# An antibody Fv against the small subunit of exodeoxyribonuclease 7

An aspartate lay midway along a helical stretch of the binding site on the exodeoxyribonuclease 7 small subunit from *Chromobacterium violaceum*. The site also took in a lysine-bearing N-terminal tail, a short loop and a second helix. All structures and binding effects described here were inferred by computation, and none was observed experimentally.

Target sequence: MAKAAKAPASFETALAQLEDIIQAMDSGDMPLETALASYKQGTELIKFCQGKLADAEQQLKILENNELKTLDLPNGQ

Starting Fv: VH: QVQLQESGPGLVKPSQTLSLTCSFSGFRSSLSSLSVGWIRQPSGKGLEWLAHIFVDDSKYYNPSLKSRLTISKDTSKNQVSLKITSVTAADTAVYFCARLNSFFLYFDSWGQGTLVTVSS VL: DIQMTQSTSSLSASVGDRVTITCRASQSIDDKLNWYQQKPGKAVKLLIYWAKNKYSGVPSRFSGSGSGTDYTLTISSLQQEDFATYFCQQSDSLPFTFGQGTKLEIK

Structure prediction before any mutation:
Amino acid sequence: MAKAAKAPASFETALAQLEDIIQAMDSGDMPLETALASYKQGTELIKFCQGKLADAEQQLKILENNELKTLDLPNGQ
Amino acid sequence: QVQLQESGPGLVKPSQTLSLTCSFSGFRSSLSSLSVGWIRQPSGKGLEWLAHIFVDDSKYYNPSLKSRLTISKDTSKNQVSLKITSVTAADTAVYFCARLNSFFLYFDSWGQGTLVTVSS
Amino acid sequence: DIQMTQSTSSLSASVGDRVTITCRASQSIDDKLNWYQQKPGKAVKLLIYWAKNKYSGVPSRFSGSGSGTDYTLTISSLQQEDFATYFCQQSDSLPFTFGQGTKLEIK
């Protein structure tokens, strides 16, 4: 049997999980132990999202550096 | 908050494909922020999870229906659909769509359900 | 697949009674258990998630308990609007599975 919980594979899934944790915490009645566990998991999700944003930023810098060279392809090569 | 509504054909003949649609309305009801599942209930019986789809288009299916299931999103129509191929009388049920919490994995907003009968 | 068993299919009680509904998993589900309420003609409602956490807006008379394989939904003082069918569902492993339901009838 496969576990239903999964580490986020994408920025969008991590962000949705964060939003869903926050919604549950904002609803009121969450016991302290569950709130602390959710906060710890939320911190891990934030680190994941920050890593994905840093990766995206680096990819944009690479694309920016290569942009003019790909448009100037030699004739008949 | 999010309001869900199922739409289906009512009656389907055996061996045909059953197509269901879940529509969303209400505050912040964009599919870009929702994960959605399908659950069915045969008359007088328990609930059976069929499939769910996450915000990132990751899809999960009940293996008991093997490859008969296809779940998809249409963000332009703000809809999620489920198709079940090669239906039999065993597929007669009320079909629900429900919003899936992506972390706690519970279903917190359910549609009213739509009855589908498979009969000759 | 994890089988969820609600050993009681129907339960009769009076307004004001304390009612207990049980649910057993075929293997440990690490408190990943949800409780739902179903009434004819109405949308299914989530009551309890992760065994013990009351969902927003759920009356305080509803509570959940248990661990491992054995879980319990308790209604501390039954009200007329609690006349419904109650389902447990495990979310530890795919496929998600539900108990067969316990219909609560008011005498």

With residues numbered sequentially along each chain, that aspartate was target D20, and it formed a salt bridge with heavy-chain R99. At each step, a script mutated the best design so far, called the incumbent.

## The light chain at the tail and loop

Step 1 combined heavy-chain S35V + light-chain S93Y. The first serine had no lasting contact with the target, while the second, in CDR-L3, grazed target M1 through A4. Modelled in complex, the variant was seemingly a stronger binder, and it became the incumbent. The tyrosine lay against target M1, A2 and K3, although light-chain D92 lost its packing against K3. The ring may have given the tail a broader resting surface, but an indirect contribution from the valine, still out of contact, could not be excluded.

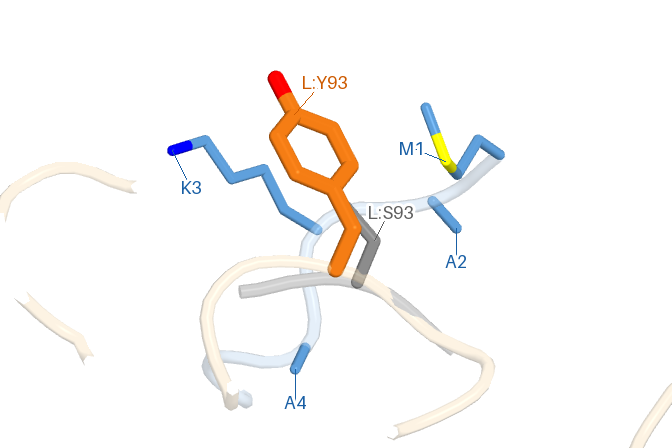
Light-chain S93Y near target M1, A2, K3 and A4, with the old side chain gray, the new one orange and target residues blue. The close-ups each come from a single predicted structure, whose polar contacts are dashed; the description keeps to bonds found in a majority of the models.

Step 2 made light-chain K54R, at a CDR-L2 lysine that formed a salt bridge with target D29. The variant was predicted to engage the target about as strongly as the incumbent, which stayed. Arginine kept the charge but found no stable partner, suggesting that this bridge contributed little.

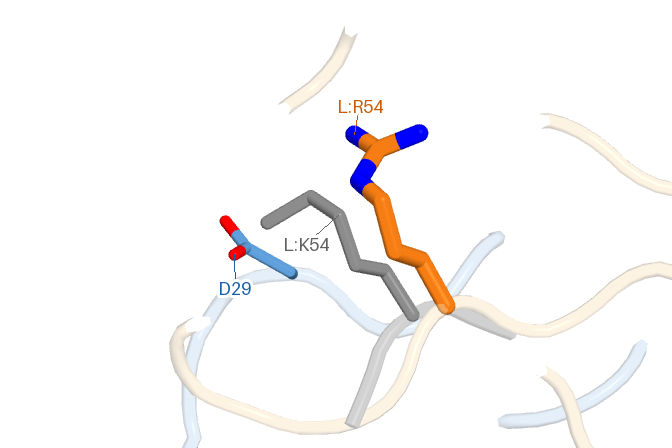
Light-chain K54R beside target D29.

## CDR-H3 and the helices

Step 3 paired heavy-chain F103L + light-chain L94F. The phenylalanine had rested against target I21 and Q41, while the leucine touched target A4 and shared a backbone hydrogen bond with A2. Computed affinity fell sharply, and the pair was discarded. Both replacements kept those contacts, but elsewhere CDR-H2 lost several links to target K6, while packing appeared at target K3, A5 and T13. That rearrangement may have been costly, though neither mutation could be singled out.

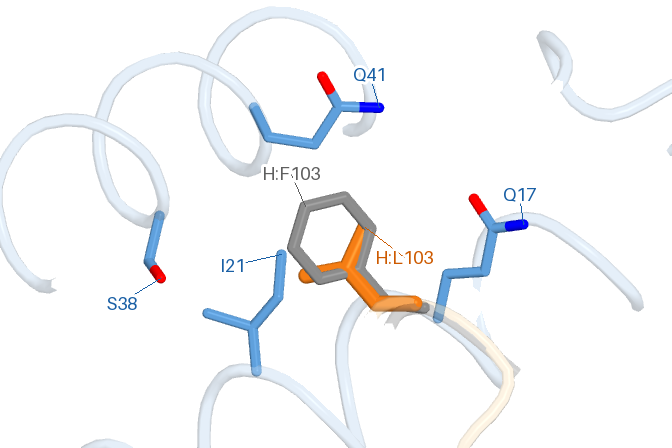
Heavy-chain F103L among target Q17, I21, S38 and Q41.

Step 4 changed the same neighbor of target I21 and Q41 through heavy-chain F103Y alone. The mutation was expected to raise affinity and was carried forward. Tyrosine touched the same residues, so the contacts did not explain the gain. A ring with a polar tip plausibly suited a surface made of both isoleucine and glutamine.

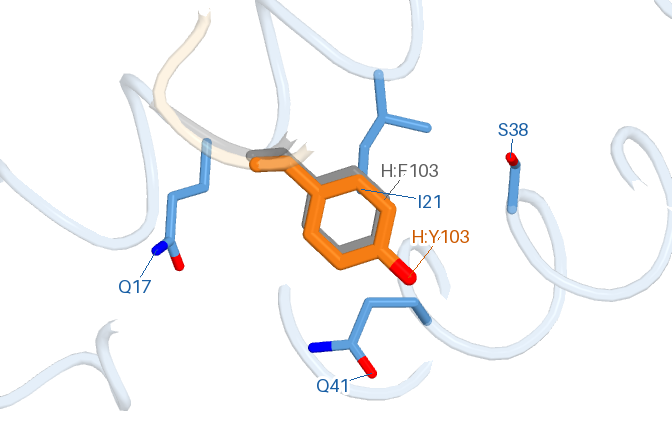
Heavy-chain F103Y among target Q17, I21, S38 and Q41.

Step 5 introduced heavy-chain R99Y + light-chain D92E. The arginine had paired with target D20, and the aspartate with target K3 and the backbone of A4. In the model, the variant seemed no different as a binder, and it was not kept. Glutamate preserved the tail interactions, whereas tyrosine gave up the D20 bridge. New hydrogen bonds from heavy-chain S32 to target E19 and D20 may have compensated.

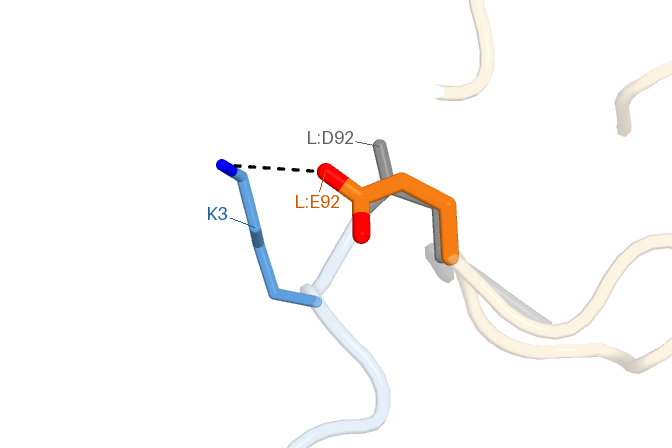
Light-chain D92E beside target K3.

Step 6, heavy-chain Y103S, replaced the ring lying against target I21 and Q41. The variant was predicted to engage the target far less strongly than the incumbent and was dropped. Serine still touched I21 and hydrogen-bonded to the target Q17 backbone, but it no longer reached Q41, and neighboring heavy-chain S102 lost hydrogen bonds to target A16 and Q17. The ring probably both filled space between the helices and steadied its own loop.

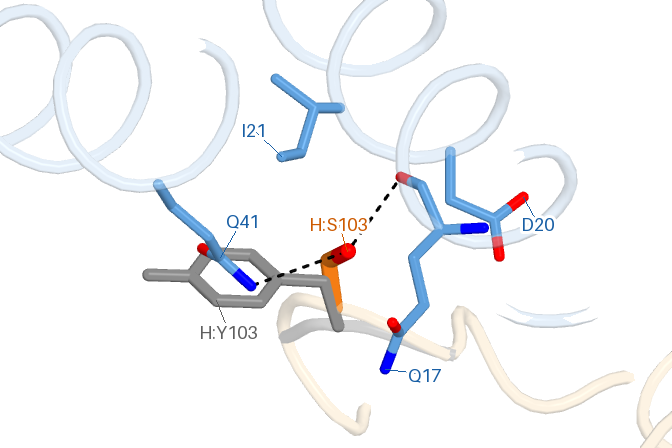
Heavy-chain Y103S with target Q17, D20, I21 and Q41.

Step 7 made heavy-chain R99N + F104S, altering the partner of target D20 and a phenylalanine that covered target A24 and T34. Predicted affinity fell steeply, and the incumbent remained. The variant could not be placed reliably on the target, so its contacts were unknown. Because step 5 had tolerated losing the arginine, suspicion fell on removal of the hydrophobic ring, although asparagine might have carried its own cost.

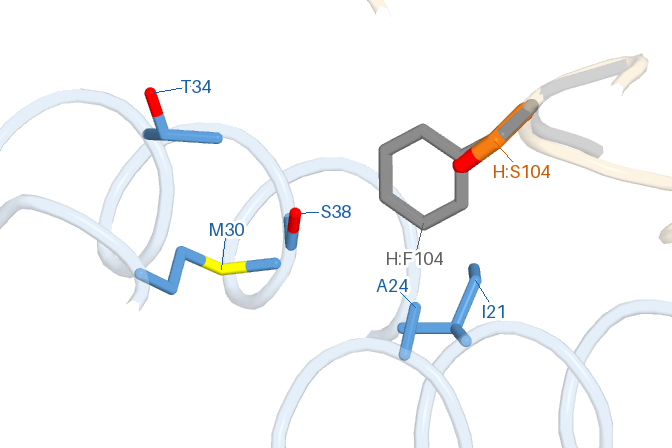
Heavy-chain F104S with target I21, A24, M30, T34 and S38.

## CDR-H2 and the first helix

Step 8 combined heavy-chain S33R + S58D + D108Q. Of these, S33 had brushed target E19, S58 had hydrogen-bonded to target K6, and D108 had no regular partner on the target. The modelled variant was seemingly a stronger binder, and all three mutations entered the incumbent. The new aspartate formed a salt bridge with K6, the arginine made no persistent contact, and the glutamine only skimmed target Q23. Charge pairing with the tail lysine was the most direct explanation, but it was not tested alone.

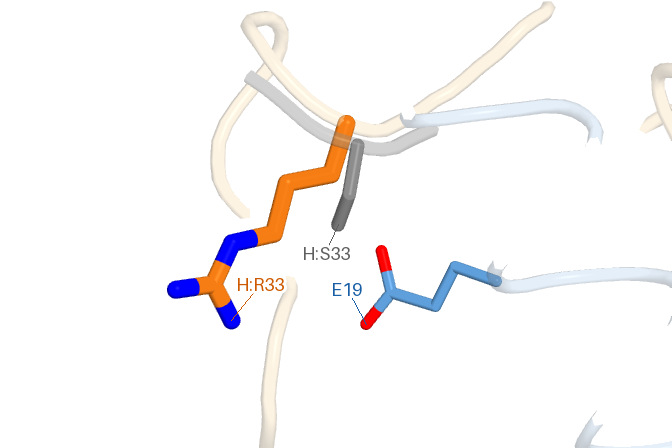
Heavy-chain S33R near target E19.

Step 9 brought together heavy-chain S102H + light-chain Y49F + light-chain D92F. The serine had made hydrogen bonds with target A16, Q17 and D20, the framework tyrosine had grazed target A24 and M30, and the aspartate had bridged to target K3. The variant was predicted to bind less strongly than the incumbent and was set aside. Histidine lay against the helix and stayed bonded to D20, but lost the bonds to A16 and Q17. Light-chain F49 made no lasting contact, and F92 touched K3 without pairing with its charge. Either loss of polar interactions could have accounted for the decline.

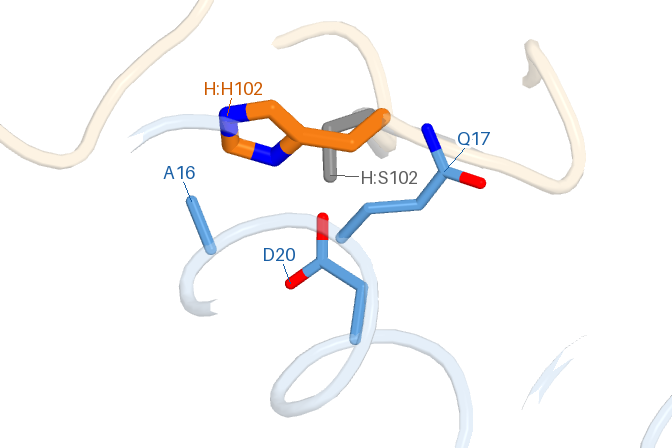
Heavy-chain S102H against target A16, Q17 and D20.

Step 10, heavy-chain F54W, enlarged a CDR-H2 ring that leaned on target K6. Computed affinity held steady, so the incumbent was unchanged. Tryptophan retained K6 and also reached target T13, but the added contact apparently brought little net benefit.

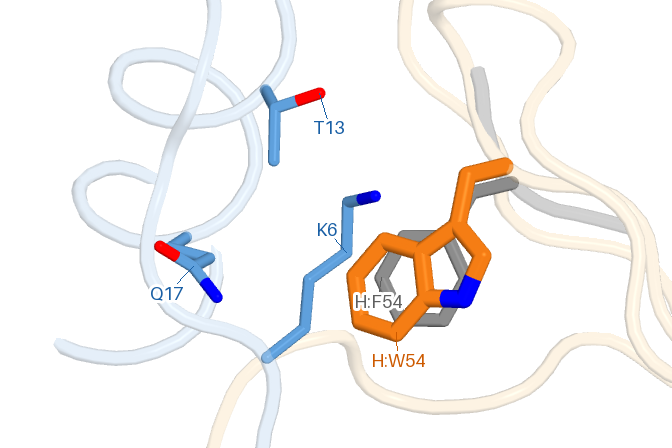
Heavy-chain F54W with target K6, T13 and Q17.

## The CDR3 loops and their neighbors

Step 11 joined heavy-chain Y103N + light-chain Y93W. The first tyrosine had contacted target Q17, I21 and Q41, and the second target M1, A2 and K3. The pair was expected to lower affinity greatly and was rejected. Tryptophan kept the tail contacts, whereas asparagine lost Q41, and heavy-chain S102 again shed hydrogen bonds. The resemblance to step 6 pointed to the missing heavy-chain ring, although light-chain K32 also came close to the like-charged target K3.

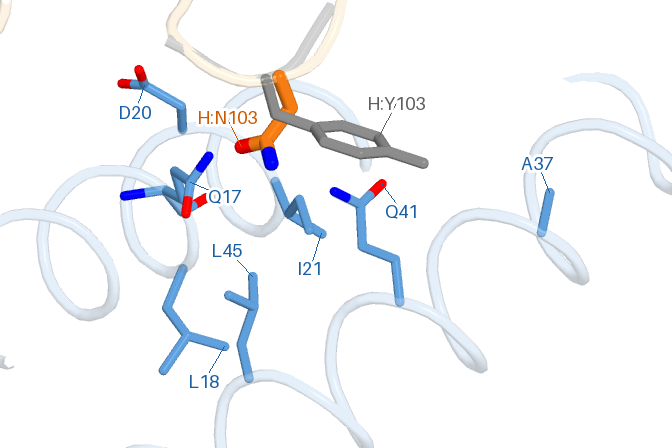
Heavy-chain Y103N with target Q17, L18, D20, I21, A37, Q41 and L45.

Step 12 made heavy-chain F54V + heavy-chain Y103E + light-chain K52E. The phenylalanine had touched target K6, the tyrosine target Q17, I21 and Q41, and the lysine, faintly, target P31. Modelled with the target, the variant seemed a far weaker binder and was not retained. Valine lost K6, heavy-chain E103 lost Q41, and light-chain E52 remained peripheral. The bridge from heavy-chain D56 to K6 also disappeared. Removing both rings may have loosened the hold on helices and tail together.

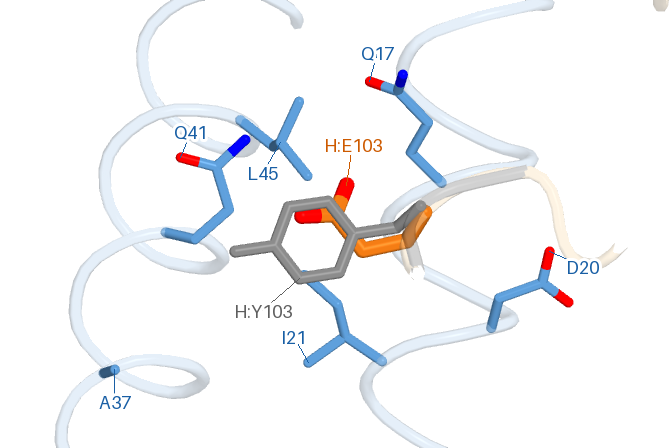
Heavy-chain Y103E with target Q17, D20, I21, A37, Q41 and L45.

Step 13 paired heavy-chain S102E + light-chain Y93V, changing the serine bonded to target A16, Q17 and D20 and the tyrosine alongside target M1 through K3. The variant was predicted to engage the target much less strongly than the incumbent, which stayed. Valine maintained the tail contacts, but of the serine's hydrogen bonds, glutamate kept only the one from its backbone to D20. A longer, negatively charged side chain probably fitted poorly so near the helix backbone and an aspartate.

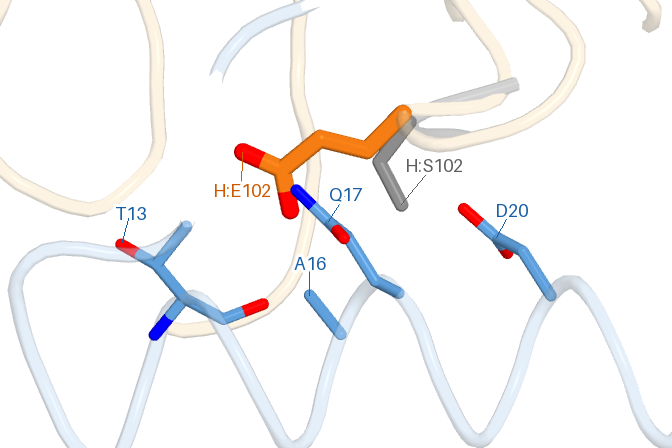
Heavy-chain S102E against target T13, A16, Q17 and D20.

## The rim and the hydrophobic patch

Step 14 revisited light-chain K54R in the current incumbent, where the lysine still paired with target D29. Predicted affinity was again about level, and lysine was retained. This time arginine preserved the salt bridge. Similar outcomes with and without the bridge supported a minor role for it.

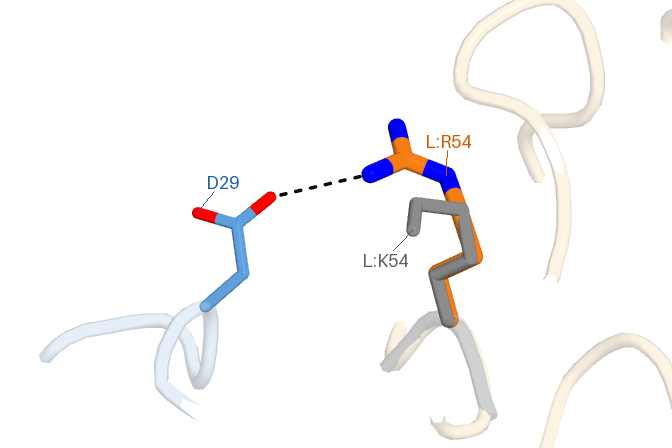
Light-chain K54R with target D29.

Step 15 combined heavy-chain F54W + light-chain Y93S, at the rings touching target K6 and target M1 through K3, respectively. The mutations were expected to leave affinity essentially intact and were not adopted. Tryptophan again added target T13, while serine held only M1. Since F54W alone had been neutral, the tyrosine seemed dispensable here, which cautioned against crediting it with the gain in step 1.

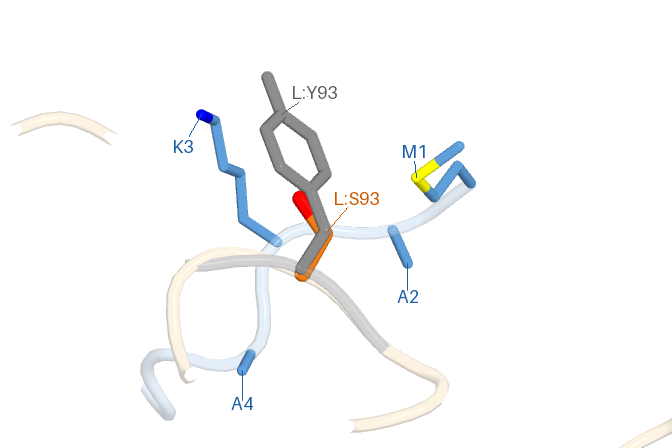
Light-chain Y93S near target M1, A2, K3 and A4.

Step 16 introduced heavy-chain R99K + heavy-chain F104H + light-chain Y49P. The arginine had bridged to target D20, the phenylalanine had covered target I21, A24 and T34, and the tyrosine had brushed target A24 and M30. The modelled variant was seemingly a weaker binder and was discarded. Lysine kept the bridge, but histidine touched only I21, proline had no stable contact, and light-chain N53 slipped from target P31. A smaller, more polar ring may have covered the patch poorly, or proline may have disturbed the framework.

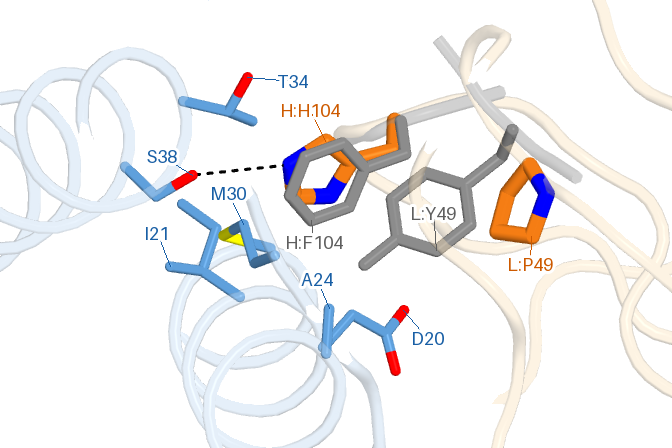
Heavy-chain F104H + light-chain Y49P with target D20, I21, A24, M30, T34 and S38.

## The whole interface

The best design was the incumbent established in step 8, carrying heavy-chain S33R + S35V + S58D + F103Y + D108Q and light-chain S93Y. It was predicted to bind far better than the starting Fv, with moderate confidence in the modelled interface.

Final Fv: VH: QVQLQESGPGLVKPSQTLSLTCSFSGFRSSLSRLVVGWIRQPSGKGLEWLAHIFVDDDKYYNPSLKSRLTISKDTSKNQVSLKITSVTAADTAVYFCARLNSYFLYFQSWGQGTLVTVSS VL: DIQMTQSTSSLSASVGDRVTITCRASQSIDDKLNWYQQKPGKAVKLLIYWAKNKYSGVPSRFSGSGSGTDYTLTISSLQQEDFATYFCQQSDYLPFTFGQGTKLEIK

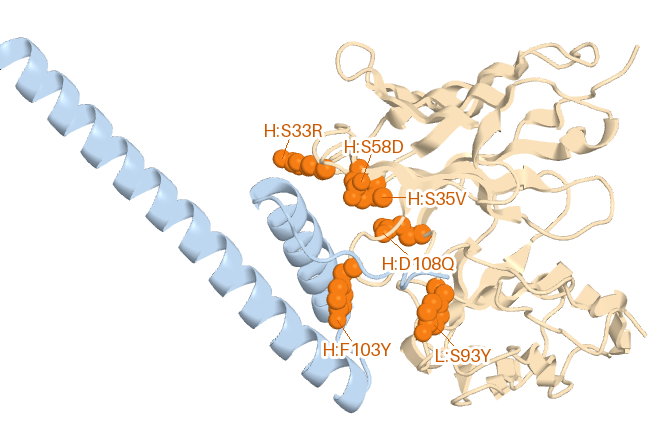
The final complex, with the target pale blue, the binder pale orange and side chains that differ from the start shown as orange spheres.

The predictions favored an aromatic residue at heavy-chain 103, against target Q17, I21 and Q41. Tyrosine there was the only gain traced to a single mutation, and every variant lacking the ring fared far worse. On evidence from combined mutations, they also favored a small hydrogen-bonding serine at heavy-chain 102, close to target A16, Q17 and D20, and a hydrophobic ring at heavy-chain 104, over target I21, A24 and T34.

Along the tail, the favored design offered acidic side chains to the lysines: heavy-chain D56 and D58 for target K6, and light-chain D92 for target K3. Backbone hydrogen bonds from light-chain 92 and 94 held the same stretch. The bridges to target D20 and D29 and the ring at light-chain 93 appeared more negotiable. The changes to avoid, by these predictions, were those in the center of CDR-H3: a bulky or acidic residue at 102, a nonaromatic one at 103, or a smaller polar one at 104.